Interviewer: What is the target?

Designer: An acyl carrier protein from Cyanophyceae, the cyanobacteria, or possibly one domain of it.

Interviewer: The target sequence is: MGHENNQTKEAIEEWLISYLAENLEMNQDEIDVDIPFDRYGLDSSTAIMMTGDLRDFIGFEIDETLPYDYPTIESLSQYLFDAQNNQSK

The starting binder is this nanobody: QVQLVESGGGLVQPGGSLRLSCAASGSLSSISRVGWYRQAPGKQRELVAHISRRGRAKYADSVKGRFTISRDNAKNTVYLQMNSLKPEDTAVYYCNEGEPERVGKRMLLFPAGDSWGQGTQVTVSS

Where is the site?

Designer: Mainly on the helices and loops from target L24 to G41, where acidic E25, D29, E30, D32 and D34 lie alongside M26, I35, R39 and Y40. Numbering is sequential along each chain, without an antibody scheme. Every structure here is computed, and so is every binding outcome; nothing is measured.

Interviewer: Each candidate is compared with its parent, the best design so far. Does R to Y at position 33, with M to N at position 107, strengthen the binder's hold?

Designer: No, predicted binding is far weaker, and no reliable pose emerges. In the parent, R33 in CDR1 forms salt bridges with target D32 and D34, while M107 in CDR3 lies against target M26, I35 and Y40. Losing either the charge or the nonpolar contact could be responsible.

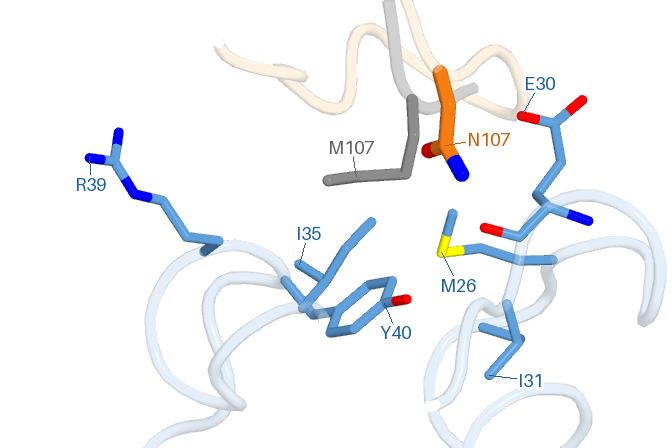
M to N at position 107 (old side chain gray, new orange), laid onto the parent's pose near target M26, I35 and Y40 (blue). Dashes in these pictures mark polar contacts in a single prediction; the description keeps to bonds found in a majority of the models.

Interviewer: Would you keep K to H at position 58, or drop it?

Designer: Keep it; predicted binding improves, making this the parent. In CDR2, K58 hydrogen bonds to the backbone of target D29. H58 instead rests against target E30 and D32 and hydrogen bonds to D32. The compact ring may fit better, though contacts shift elsewhere too.

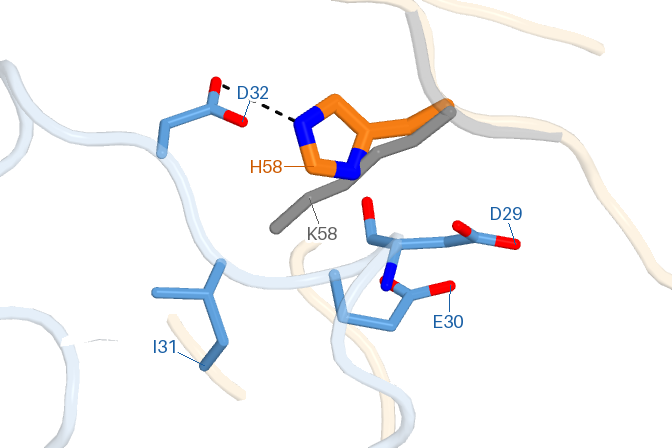
K to H at position 58, with target D29, E30 and D32.

Interviewer: Is binding better after H to K at position 58 and E to D at position 101?

Designer: No, it's predicted to be much worse. K58 still touches target E30 and trades the histidine's hydrogen bond for a salt bridge with D32. Binder residue 101 only grazes target R39 either way. These contacts don't explain so large a drop.

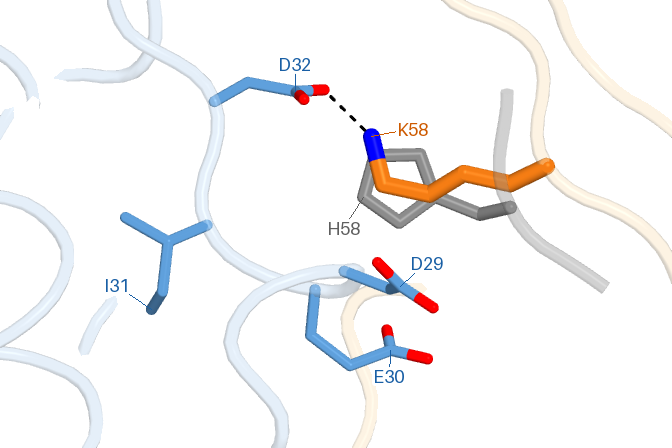
H to K at position 58, beside target E30 and D32.

Interviewer: Does the hold strengthen with R to H at position 33, R to Y at position 54 and P to Y at position 100?

Designer: No, modelled binding weakens sharply, with no dependable pose. The parent's R33 pairs with target D32 and D34, and its R54 with target E74. Its P100 sits against target I35 and makes a backbone hydrogen bond to R39. Removing two positive charges beside an acidic surface is a plausible cause, but the bulky Y100 could also contribute.

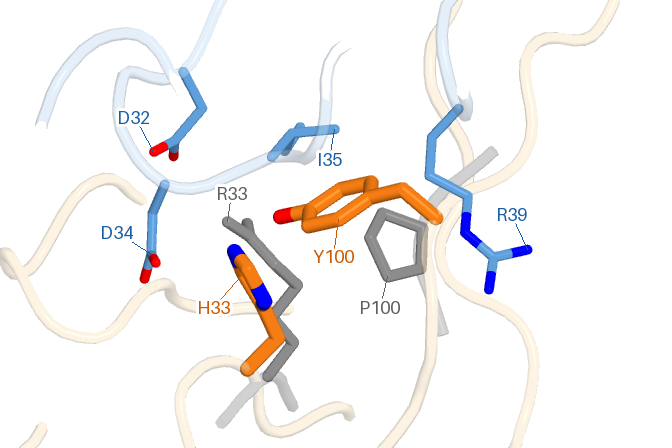
R to H at position 33 and P to Y at position 100, near target D32, D34, I35 and R39.

Interviewer: Keep or drop H to F at position 58, P to L at position 100 and R to G at position 106?

Designer: Drop them; predicted binding suffers badly and the pose is uncertain. Phenylalanine can't make H58's hydrogen bond to target D32, and leucine frees a CDR3 backbone that proline restrains. R106 only brushes target M26 and E30, but glycine might loosen the loop further.

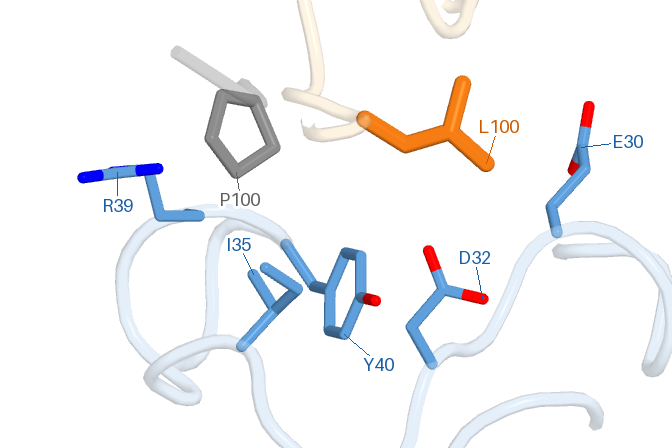
P to L at position 100, near target I35, R39 and Y40.

Interviewer: Is binding better after R to Y at position 33, R to K at position 54 and R to T at position 56?

Designer: No, it's computed to be worse. Y33 still touches target I35, but a hydrogen bond to D34's backbone replaces both salt bridges. K54 preserves the pairing with target E74. T56 touches target D32 but loses arginine's salt bridge there and its bonds to the backbone of Q28 and I31. Less positive charge around D32 probably matters.

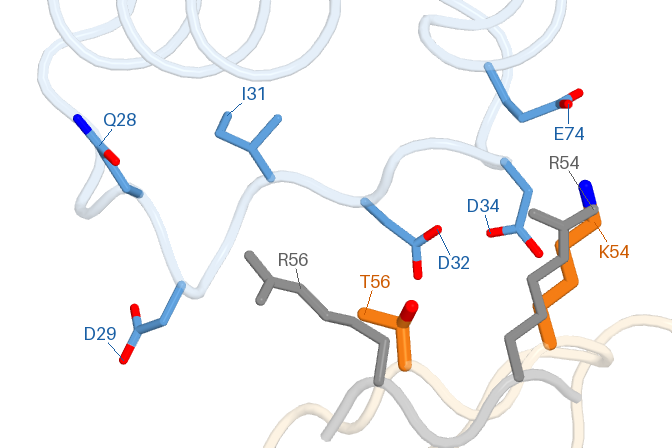
R to T at position 56 and R to K at position 54, with target Q28, I31, D32, D34 and E74.

Interviewer: Does S to R at position 52 strengthen the hold?

Designer: No, predicted binding gets far weaker, and the binder finds no convincing pose. S52 in CDR2 scarcely reaches target D32 and D34. Arginine looks suited to those acids, but it may crowd the binder's R33 and R56, which already meet D32.

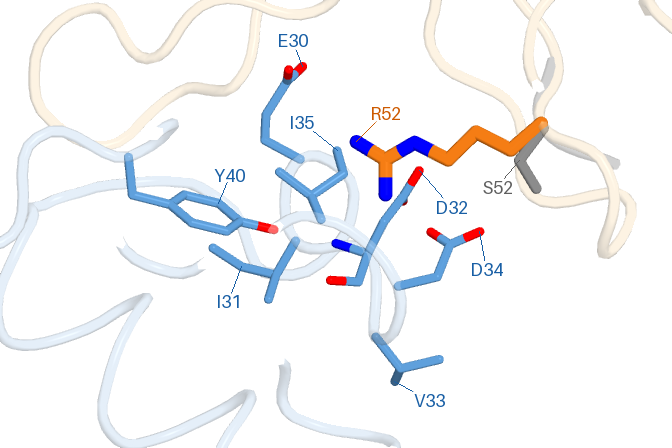
S to R at position 52, laid onto the parent's pose near target D32 and D34.

Interviewer: Would you keep H to F at position 58 with P to L at position 100, leaving R106 alone?

Designer: Drop them; expected binding falls a long way, although this candidate has a pose. F58 loses the hydrogen bond to target D32 and hardly touches it. L100 still meets target I35 but lacks the backbone bond to R39. New salt bridges to target E13 and E25 evidently don't compensate.

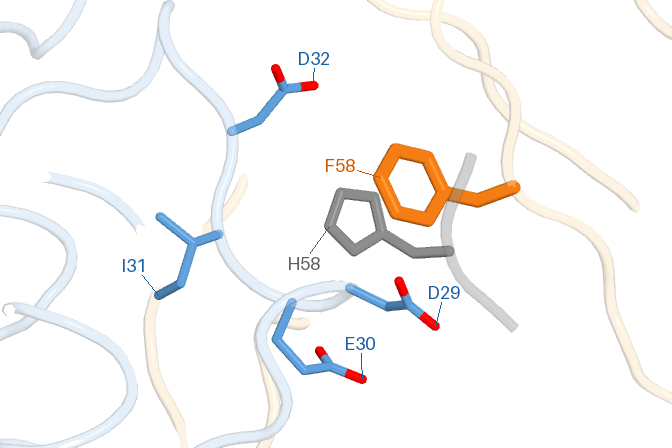
H to F at position 58, beside target D29, E30 and D32.

Interviewer: Is binding better after P to E at position 100?

Designer: No, the prediction is far worse. E100 keeps contact with target I35 but loses the backbone bond to R39 and brings a negative charge close to D32. The binder's R33 also loses its salt bridge with D32, so repulsion in this setting is a reasonable inference.

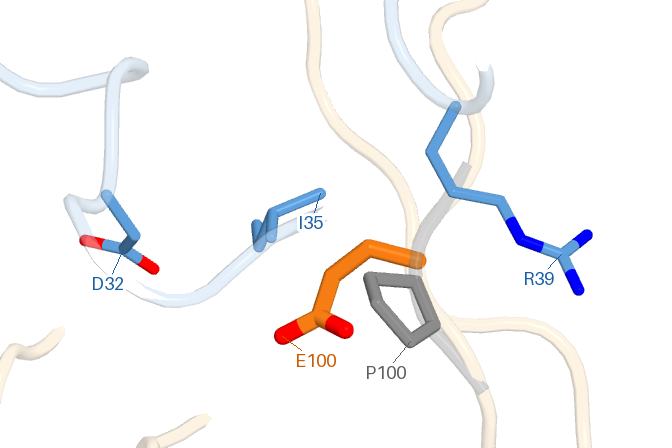
P to E at position 100, with target D32, I35 and R39.

Interviewer: Does P to L at position 100, by itself, strengthen the hold?

Designer: No, predicted binding is much weaker. Leucine touches target I35 as proline does, but the backbone bond to R39 goes, as does binder R33's contact with I35. In this parent, proline may help shape the loop. This substitution alone causes a large loss, so we can't pin the earlier ones on F58.

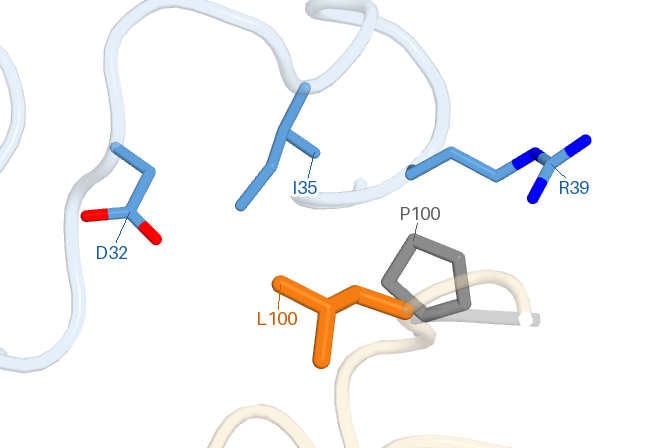
P to L at position 100, with target D32, I35 and R39.

Interviewer: Keep or drop S to N at position 52 with R to N at position 54?

Designer: Drop them; modelled binding suffers. N52 gains a hydrogen bond to target D34, but N54 gives up the salt bridge with target E74 and finds no stable partner. The neutral bond may not repay the lost charge.

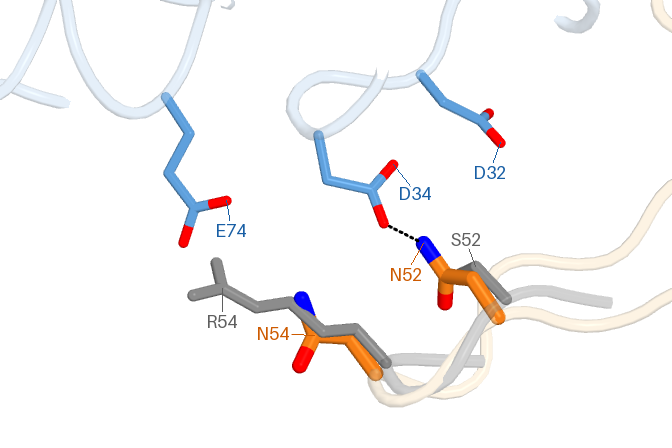
S to N at position 52 and R to N at position 54, with target D32, D34 and E74.

Interviewer: Is binding better after H to S at position 58 and R to K at position 102?

Designer: No, it's predicted to be far worse. S58 hydrogen bonds to target E30 but leaves D32. R102 in CDR3 lies against target L24, M26 and Y40 and bonds to the backbone of R39 and Y40. K102 retains only the M26 and Y40 contacts. Arginine's flat, hydrogen-bonding tip may matter beyond its charge, though S58 could share the blame.

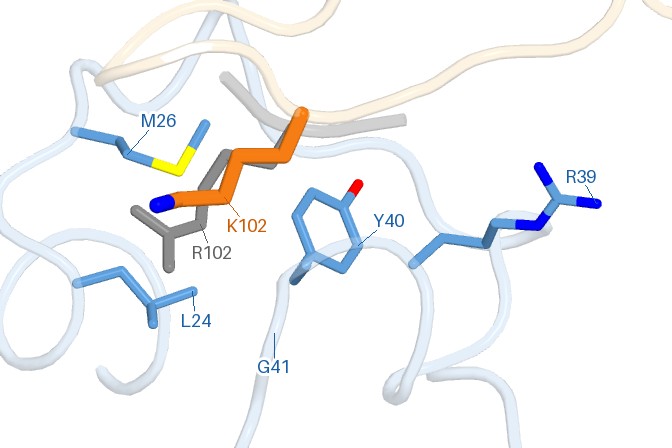
R to K at position 102, among target L24, M26, R39 and Y40.

Interviewer: Does the hold strengthen with S to R at position 52, R to N at position 56 and P to E at position 100?

Designer: Yes, predicted binding strengthens, and this becomes the parent. Where serine hardly touched, R52 forms a salt bridge with target D32 and hydrogen bonds to the backbone of D29, E30 and I31. N56 makes no lasting contact, so R52 seems to inherit R56's role. E100 rests on target I35, while binder H58 loses its bond to D32. R52 and E100 each hurt alone. Removing R56 may make room for R52, whose charge may in turn make E100 tolerable, but only the combination shows the gain.

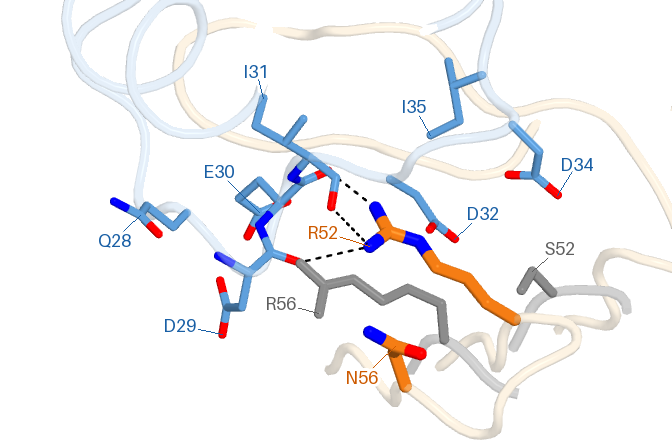
S to R at position 52 and R to N at position 56, along target D29, E30, I31 and D32.

Interviewer: Would you keep R to H at position 54, K to L at position 105 and R to Q at position 106?

Designer: Drop them; computed binding suffers heavily. The parent's R54 now pairs with target D32, whereas H54 has no consistent contact. L105 touches target E25 without lysine's salt bridge, and Q106 stays as peripheral as arginine. Three positive charges go together, which probably suits this acidic site poorly.

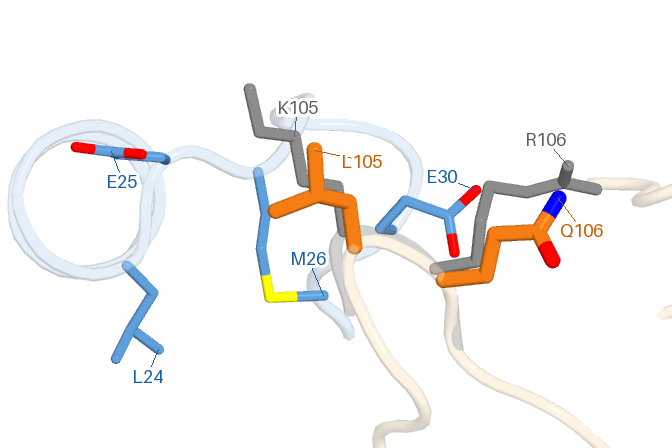
K to L at position 105 and R to Q at position 106, near target E25, M26 and E30.

Interviewer: Is binding better after H to L at position 58 and E to W at position 101?

Designer: Better, yes, in the prediction, so this is the new parent. H58's hydrogen bond to the backbone of target D29 gives way to leucine lying against D29 and E30. W101 loses glutamate's salt bridge with target R39 but stays against it, and an aromatic ring can pair well with arginine. Either substitution, or both, could supply the gain.

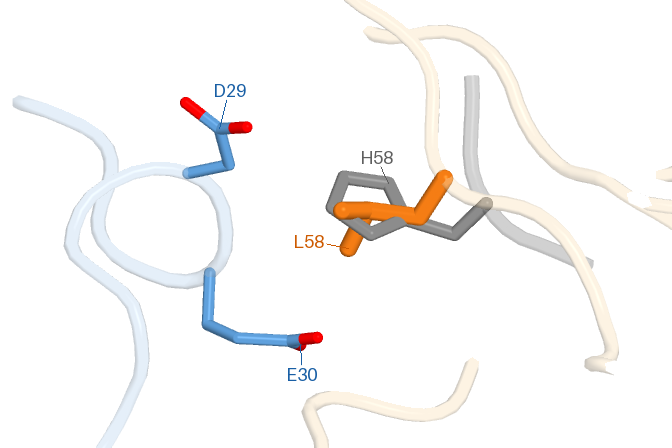
H to L at position 58, beside target D29 and E30.

Interviewer: Does the hold strengthen with R to Y at position 52, L to R at position 58 and R to A at position 106?

Designer: No, expected binding is far weaker, with no trustworthy pose. Tyrosine can't reproduce R52's salt bridge to target D32 and its set of backbone bonds, which makes it the likeliest cause. Still, the candidate also replaces L58 against target D29 and E30 and trims the lightly engaged R106.

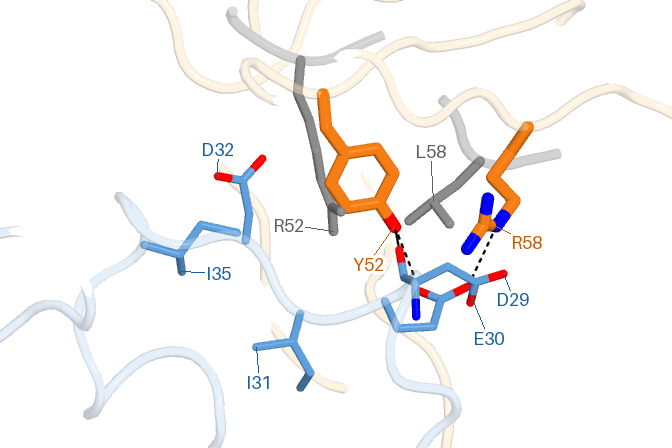
R to Y at position 52 and L to R at position 58, near target D29, E30 and D32.

Interviewer: Keep or drop K to F at position 105?

Designer: Either way; predicted binding barely shifts, and the parent stays. F105 touches target E25 without lysine's salt bridge, so that charge pair appears dispensable, at least when a ring replaces it.

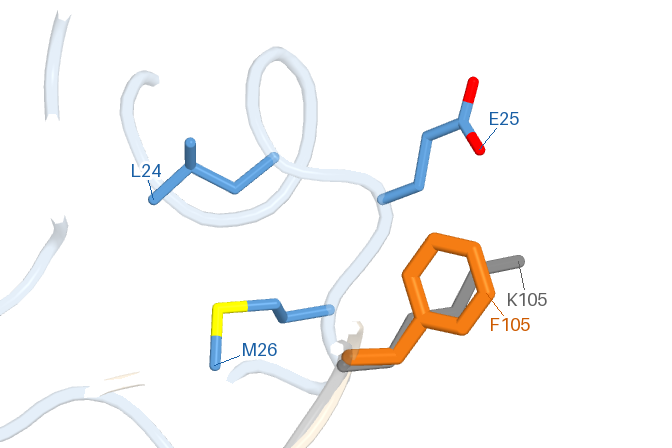
K to F at position 105, beside target L24, E25 and M26.

Interviewer: Which design is best overall?

Designer: The one carrying R52, N56, L58, E100 and W101. It has a confidently modelled interface and is predicted to bind far better than the start.

Its sequence is: QVQLVESGGGLVQPGGSLRLSCAASGSLSSISRVGWYRQAPGKQRELVAHIRRRGNALYADSVKGRFTISRDNAKNTVYLQMNSLKPEDTAVYYCNEGEEWRVGKRMLLFPAGDSWGQGTQVTVSS

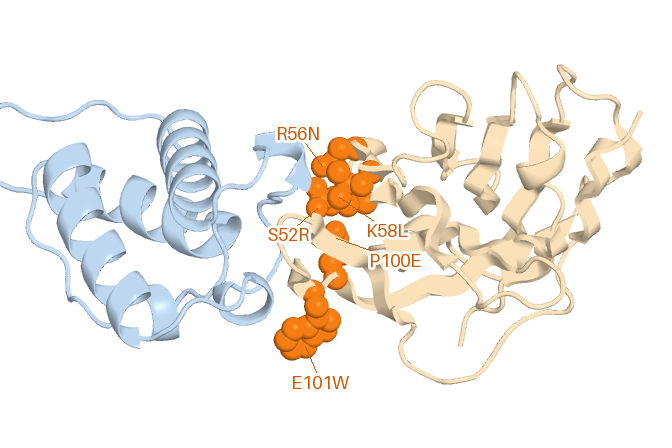
The final complex, with the target pale blue, the binder pale orange and side chains that differ from the start as orange spheres.

Interviewer: What does this target want from a binder?

Designer: The predictions favor arginines at binder positions 33, 52, 53 and 54, facing target D32 and D34, with R52 accompanied by N56 and E100. They favor leucine at 58 against target D29 and E30, together with tryptophan at 101 against target R39, which binder E99 also pairs with. Binder R102 and M107 cover the nonpolar patch around target M26 and Y40, while position 105 accepts lysine or phenylalanine.

They disfavor stripping several positive charges, adding R52 alone beside R56, and replacing P100 in isolation. Shortening R102 or making M107 polar also looks risky, though each appears only alongside another substitution.